# Mutational analysis of a nanobody designed against a Thermoprotei protein

The target was the dinitrogenase iron-molybdenum cofactor biosynthesis domain-containing protein from Thermoprotei.

Target sequence: MKVAAPVAKRGKELLLFPHFGRAPYFAFAEVEEGKVISVEVVENSYKEHEHGRGGGVLGLILSRKPECLVALGMGERAFEQLAEEGVKVYFYPSKEGEMPPFEQAIEAVVSGKLKEATEAVEAEEEHRGHHNRNEE

Starting nanobody (numbered sequentially, not by an antibody scheme): QVQLQESGGGLVQPGGSLRLSCAASGTTSDSYLMGWYRQAPGKERELVASILSARSTDYAESVEGRFTISRDNVKNTLYLQMNSLKPEDTAMYYCRDATTNSWGQGTQVTVSS

The predicted pose of the binder on its target:
């Protein structure tokens, strides 16, 4: 099972990043028998508003053929496009400004503690001055 | 590219302890997922222990409670503390960087009377 997530790097740590389309990286974990057996980390060259909604970030994600994606939130259009392509989306609970460890989110998906989302959820952020910017 | 070099293997009696080390070097510091694998003669290589980032560890059921994986991110070194060793732990032990899919050459651990 391959699980994708938007992430930031902090030393040797991977942390879930609140802004789905603006995440500096996407991580892809291969999970077998409940264990993470490999991780690919890919730079998001589309994080700076240089793409259409269907071409940039989603193309990066879908080219790695993840079965699942776990995030803190995403816009409705990104959610609908991922779901249409057969990607199961999960939202990891977090508090404003929190960036949970990637490995905790993977464990929550793999263990069945998270329910597959049926609609988009906005991430809680420490500072929400620009919610008109389409965080998708 | 990451290059991995294991050390610390050897011959030990049942109930004994060993600490394996794996020095990582190369062009990347982004070794997020690291692990120890082992292969006994005539058997397939199996995962022994893995560590994701600095704190998320997994162990094979056969070694849980006896082995401890850890890493030093300053020295770029992965460790496996092996306690209460049993003859069935006899194998070649390999370090792996599962972010880059790089393998070390292995270090032999032999547990016998």
């Amino acid at each position: 099972m391959k699980v994708a997530a938007p992430v930031a790097k902090r030393g040797k740590e991977l942390l879930l990043f609140p802004h789905f389309g603006r995440a500096p990286y996407f991580a892809f974990a291969e999970v077998e028998e409940g264990k993470v057996i490999s991780v690919e980390v890919v730079e998001n060259s589309y994080k700076e508003h240089e793409h259409g909604r269907g071409g940039g970030v989603l193309g990066l994600i879908l080219s790695r053929k993840p079965e699942c994606l776990v995030a803190l939130g995403m816009g409705e259009r990104a959610f609908e496009q991922l779901a249409e392509e057969g990607v199961k989306v999960y939202f990891y609970p977090s508090k404003e400004g929190e960036m949970p460890p990637f490995e905790q989110a993977i464990e929550a998906v793999v263990s069945g503690k998270l329910k597959e989302a049926t609609e988009a959820v906005e991430a809680e952020e420490e500072h929400r001055g620009h919610h008109n910017r389409n965080e998708e | 590219q990451v290059q991995l070099q294991e050390s610390g293997g050897g011959l030990v009696q049942p109930g004994g302890s060993l600490r394996l080390s794996c020095a990582a070097s190369g062009t990347t510091s982004d070794s997020y997922l690291m692990g120890w694998y082992r292969q006994a003669p005539g058997k397939e290589r199996e995962l022994v222990a893995s560590i994701l980032s600095a704190r998320s560890t997994d162990y094979a059921e056969s070694v849980e409670g006896r082995f401890t994986i850890s890493r030093d991110n300053v020295k770029n070194t992965l460790y496996l503390q092996m306690n209460s060793l049993k003859p069935e732990d006899t194998a070649m032990y390999y370090c792996r960087d599962a972010t880059t899919n790089s393998w070390g050459q292995g270090t032999q651990v032999t547990v016998s009377s």

All structures and binding effects described here were computed rather than measured.

(1) The nanobody mutations D30F, L52P and R96F were together predicted to be severely damaging. In the starting design, D30 (CDR1) formed a salt bridge with target K9, L52 (CDR2) lay against target E103, and R96 (CDR3) hydrogen-bonded to the backbone of target I37. Phenylalanine side chains could supply neither polar bond, and proline may have distorted CDR2. No reliable complex was obtained, and the starting design remained the parent sequence.

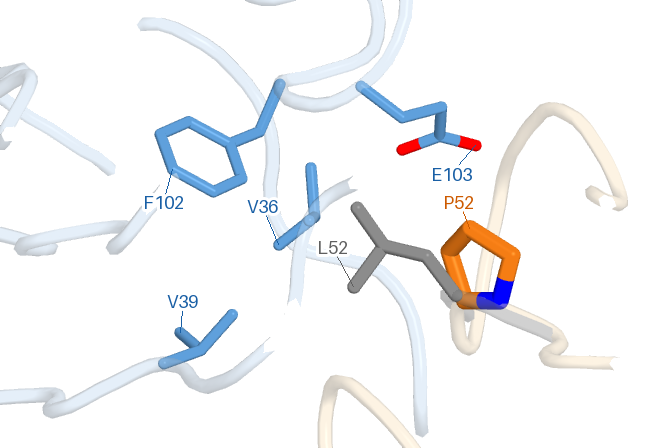
L52P overlaid on the parent pose near target V36, V39, F102 and E103, with the old side chain gray, the new one orange and target residues blue. Each close-up shows one of several predicted models, with close polar atoms joined by dashes; the text goes by what most predictions agree on, which may be fewer bonds.

(2) D30S alone was expected to reduce affinity and was discarded. The short, neutral serine only grazed target K9, on a strand, where aspartate had formed the salt bridge. New hydrogen bonds from nanobody Y32 to target K9 and from nanobody N76 to target K12 apparently did not compensate for the lost charge pair.

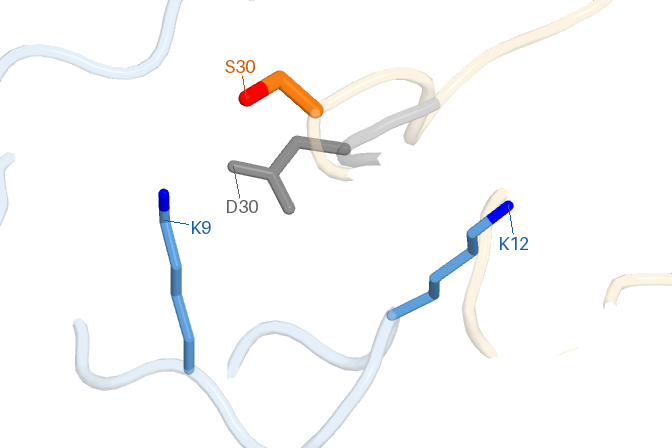
D30S beside target K9 and K12.

(3) Y32F, S53G and D58S gave a better predicted binder, which became the parent sequence. In CDR1, F32 kept the tyrosine's contacts with target K9, K12, L14 and V41 and added E13. In CDR2, G53 gave up a hydrogen bond to target E103, and S58 only brushed target K35, against which aspartate had rested. Smaller side chains may have eased the fit of CDR2, but no single mutation could be credited.

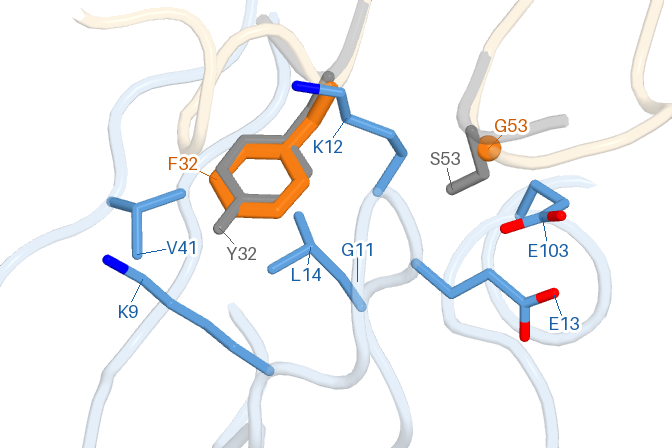
Y32F and S53G among target K9, K12, E13, L14, V41 and E103.

(4) Combining L52I, G53D and T99Y produced a much poorer predicted binder, which was rejected. Nanobody L52 had contacted target V36 and E103, G53 had lightly touched target K12 and E103, and T99 in CDR3 had skimmed target V39. Aspartate may have been repelled by E103, although the variant could not be placed reliably enough to tell.

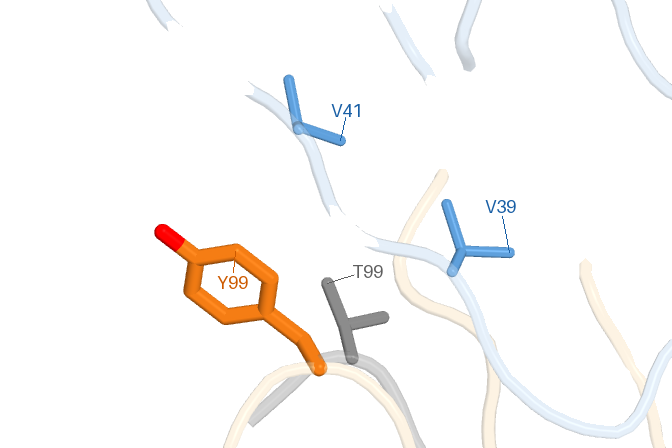
T99Y superimposed on the parent pose near target V39 and V41.

(5) A98G in CDR3 was expected to enhance affinity and was carried forward. The backbone-to-backbone hydrogen bond with target V39 persisted, and nanobody framework residue L47 gained a contact with target K35. Removing the methyl group plausibly let CDR3 settle more comfortably against the target strand carrying both residues.

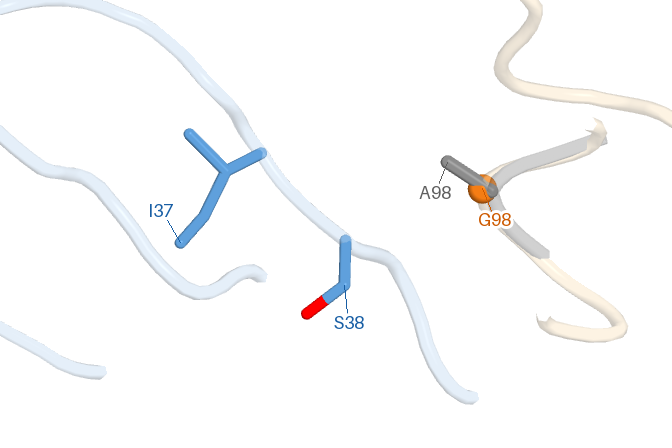
A98G next to target I37 and S38.

(6) D30A, L52V, G53Y and S58A were jointly predicted to be highly damaging and were not kept. Alanine removed the charge that paired with target K9, valine shortened the side chain lying on target V36 and E103, and tyrosine added bulk near target K12 and E13. Nanobody S58 had made only marginal contact with target K35. With no dependable pose, these effects could not be separated.

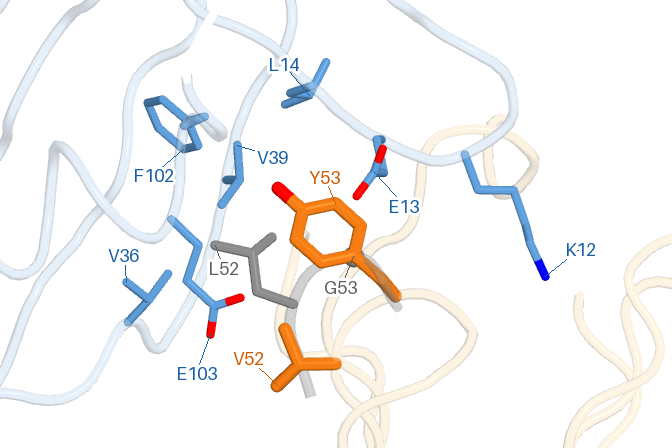
G53Y and L52V with target K12, E13, V36 and E103.

(7) G98V alone was expected to reduce affinity sharply, so glycine stayed. Valine lost the backbone hydrogen bond to target V39 and scarcely reached target I37 and S38. Nanobody L33 and R96 lost their interactions with target I37, as did L47 with target K35, while new contacts formed from nanobody S31 to target K12 and from nanobody Y59 to target K35. The branched side chain probably pushed CDR3 off the strand, consistent with the predicted order of glycine, then alanine, then valine.

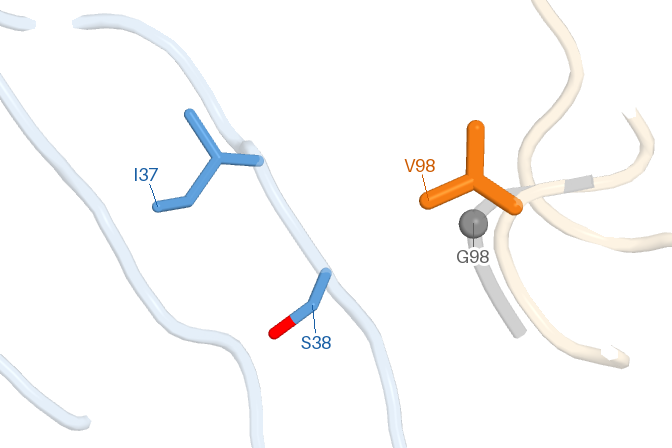
G98V beside target I37 and S38.

(8) The variant carrying D30T, S50R, Y59F and G98L was a far poorer predicted binder, lacked a credible pose and was dropped. It removed the charge facing target K9 and enlarged position 98 at the target strand, echoing trials 2 and 7. The CDR2 residues S50 and Y59 had only grazed target V36 and K35, respectively, and their contribution was unresolved.

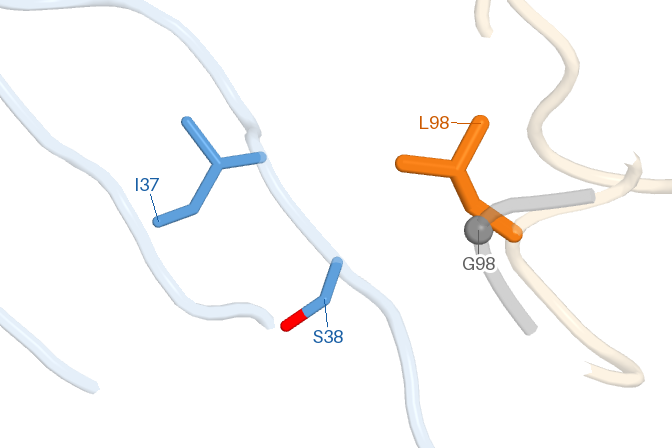
G98L near target I37 and S38.

(9) S31T, A54G, Y59R and T99V were predicted to be advantageous, and all four entered the parent sequence. In CDR1, T31 turned a glancing contact with target loop residue K12 into a hydrogen bond. Nanobody G54 and V99 remained peripheral, and R59 had no stable target contact. CDR2 contacts also shifted: R55 now met target E103 and Q104 on a helix, and T57 met E103, while L52 left target V36 and S56 left E103. Either the new bond or this rearrangement could have accounted for the gain.

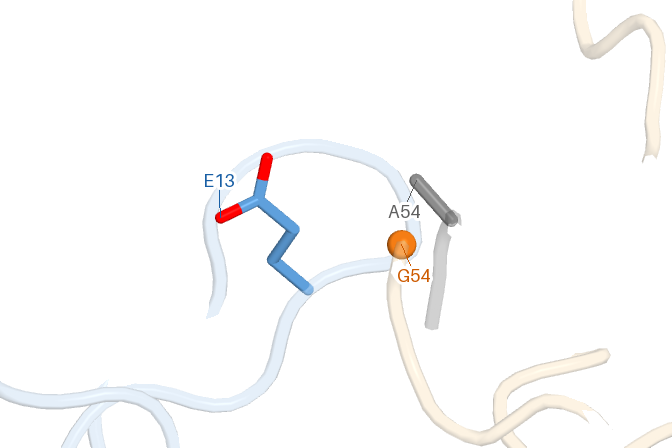
A54G beside target E13.

(10) A large reduction in affinity was expected from T28R, L33S, G54R and S58T, which were rejected. In CDR1, T28 had made a backbone hydrogen bond with target K12, and L33 had covered target V36, I37, S38 and V39. Nanobody G54 had bordered target E13 and E103, and S58 now rested on target K35 in the parent sequence. Serine probably covered the largely hydrophobic strand poorly, but no trustworthy complex was available to confirm this.

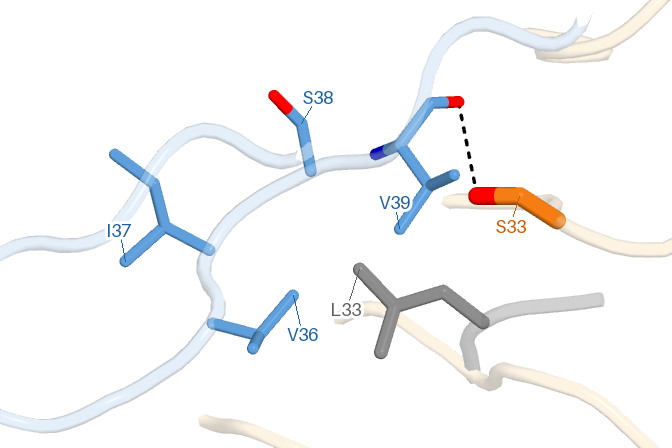
L33S facing target V36, I37, S38 and V39.

(11) S50A was predicted to be tolerated, with no clear change, and the parent sequence was retained. Both side chains made only slight contact with target V36, suggesting that this CDR2 hydroxyl contributed little.

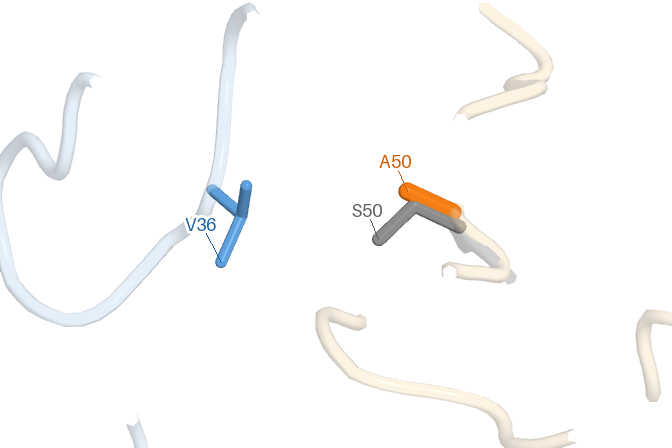
S50A next to target V36.

(12) The reversion F32Y gave a comparable predicted binder, and F32 was kept. Both rings lay against target K9, K12, L14 and V41, and tyrosine added a hydrogen bond to K9 without evident benefit. The shared aromatic ring appeared to matter more than the hydroxyl.

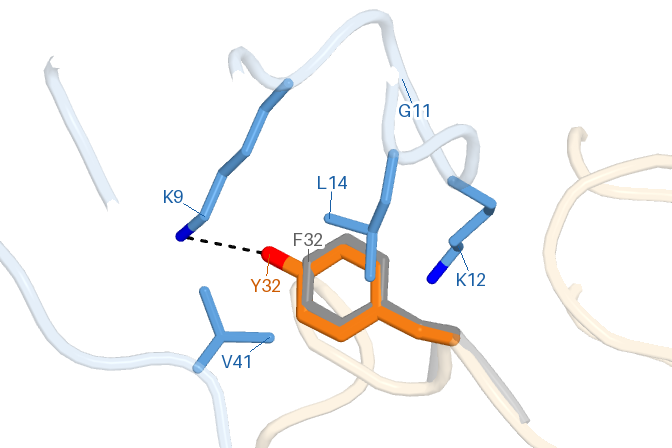
F32Y among target K9, K12, L14 and V41.

(13) F32K, G53K, G98Y and V99K were predicted to be strongly damaging and were discarded. The variant, which had no reliable pose, lost the aromatic ring on target L14 and V41 and introduced positive charges near target K9 and K12. Tyrosine at 98 may also have obstructed the backbone bond to target V39, a residue that nanobody V99 had only brushed.

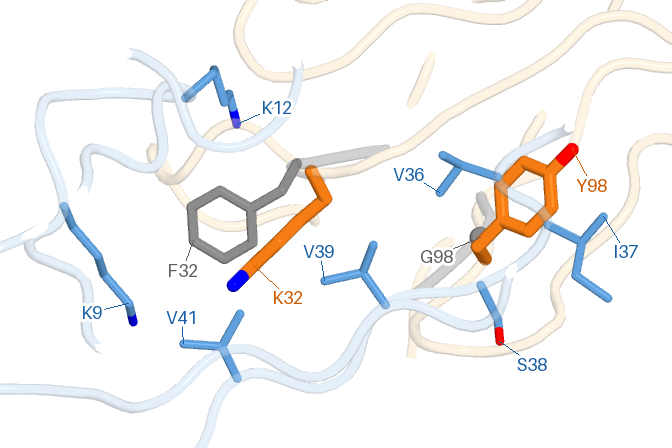
F32K and G98Y overlaid on the parent pose with target K9, K12, I37, V39 and V41.

(14) S50F, G53R, S58T and R96Y yielded a much poorer predicted binder, leaving the parent sequence unchanged. The arginine that bonded to the backbone of target I37 was replaced, as was the serine against target K35. Large side chains at 50 and 53 may have crowded target V36 and the region around target K12, although the binding geometry was too uncertain to identify a cause.

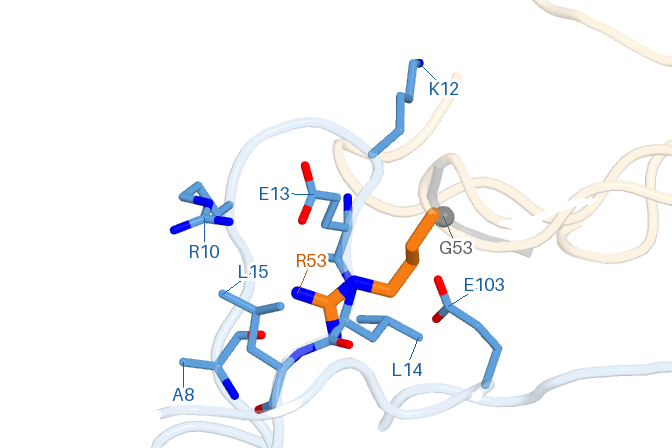
G53R placed on the parent pose near target R10, K12, E13, L14 and E103.

(15) Together, T31D, G53E and S58R were expected to reduce affinity greatly and were not adopted. Aspartate replaced the threonine bonded to target K12, glutamate was introduced near target E13 and E103, and arginine was introduced beside target K35. Like-charge repulsion at the latter two sites was plausible, but no well-defined complex emerged.

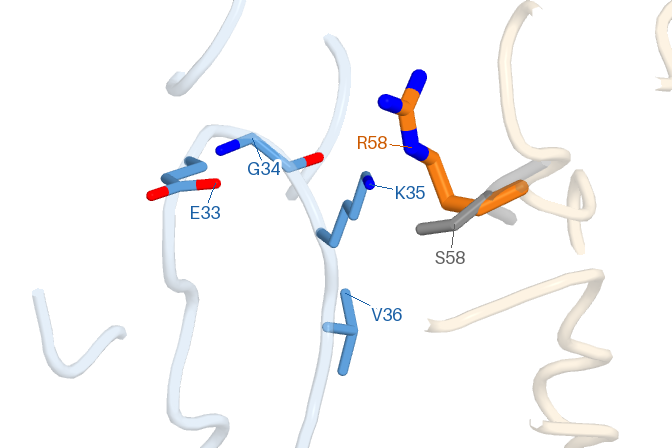
S58R superimposed on the parent pose beside target E33, G34, K35 and V36.

(16) T28Q was a poorer predicted binder, and threonine was retained. The backbone hydrogen bond with target K12 gave way to a faint contact. The short, branched threonine may have held CDR1 in a suitable shape better than the flexible glutamine did.

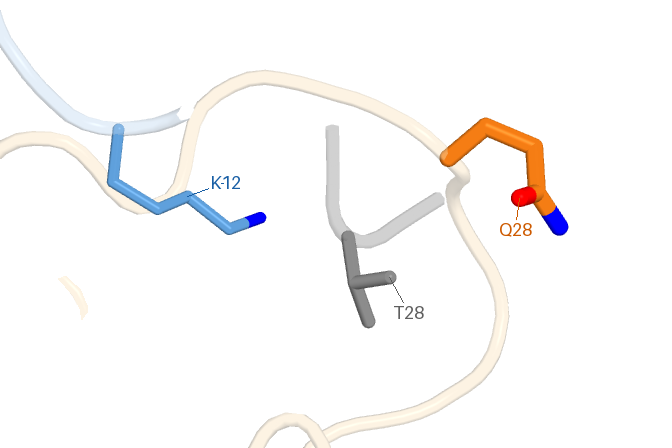
T28Q near target K12.

(17) Severe damage was predicted for T28P, L33I, S58D and G98Q, which were rejected. Positions 28 and 98 had made backbone hydrogen bonds with target K12 and V39, which a rigid proline and a larger glutamine could have disrupted. Without a dependable pose, the effects of isoleucine along target V36 to V39 and aspartate near target K35 remained unknown.

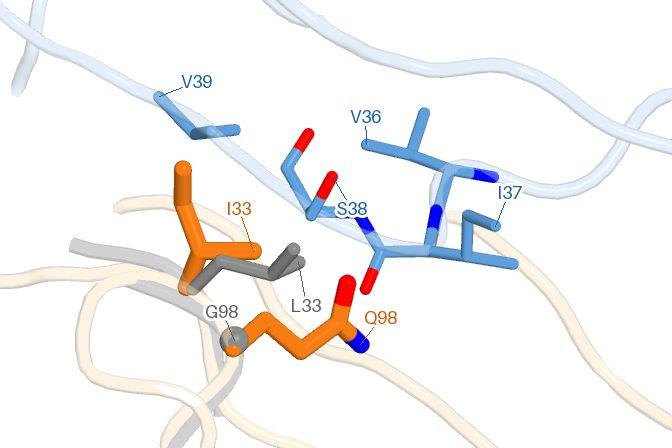
L33I and G98Q overlaid on the parent pose along target V36, I37, S38 and V39.

(18) S29Y, L33Q and L52K made a far poorer predicted binder and were discarded. Nanobody S29 had only skimmed target G11 and K12, whereas L33 had covered target V36 to V39 and L52 had rested on target E103. Losing both leucines' nonpolar packing may have outweighed any attraction between lysine and E103, although the variant could not be positioned reliably.

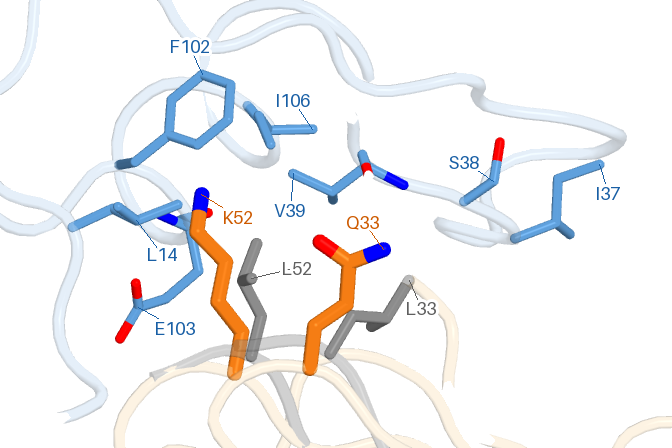
L33Q and L52K with target I37, S38, V39, F102 and E103.

The best design came from trial 9 and carried S31T, Y32F, S53G, A54G, D58S, Y59R, A98G and T99V. It was a far better predicted binder than the starting nanobody, with a confidently modelled interface.

Final sequence: QVQLQESGGGLVQPGGSLRLSCAASGTTSDTFLMGWYRQAPGKERELVASILGGRSTSRAESVEGRFTISRDNVKNTLYLQMNSLKPEDTAMYYCRDGVTNSWGQGTQVTVSS

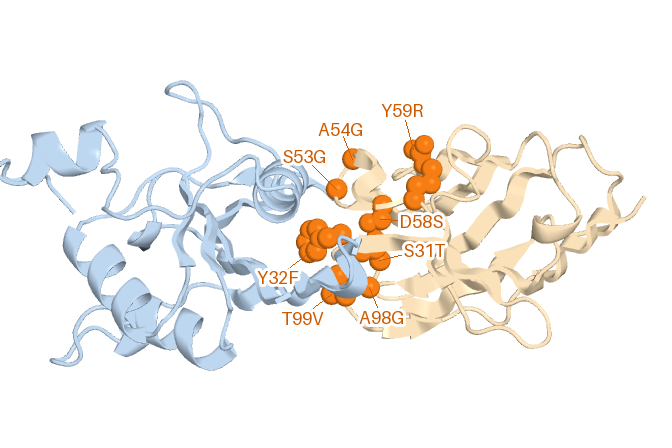
The final complex, with the target pale blue, the nanobody pale orange and side chains that differ from the start as orange spheres.

Along the target strand from K35 to V39, the predictions favored a close fit: glycine at nanobody position 98, bonded backbone to backbone with V39, accompanied by hydrophobic L33 and by R96 bonded to the backbone of target I37. Around target K9 and K12, they favored an acidic residue at nanobody position 30, threonine at 28 and either phenylalanine or tyrosine at 32, with T31 supplying a further hydrogen bond. The preferred CDR2 had small residues at 53, 54 and 58, and set L52, R55 and T57 against the target helix at E103.

The clearest changes to avoid were added bulk at nanobody position 98, loss of the charge at 30 and glutamine at 28. The predictions also disfavored replacing L33, L52 or R96 and placing large or charged residues at 53, although these changes were examined only alongside other mutations.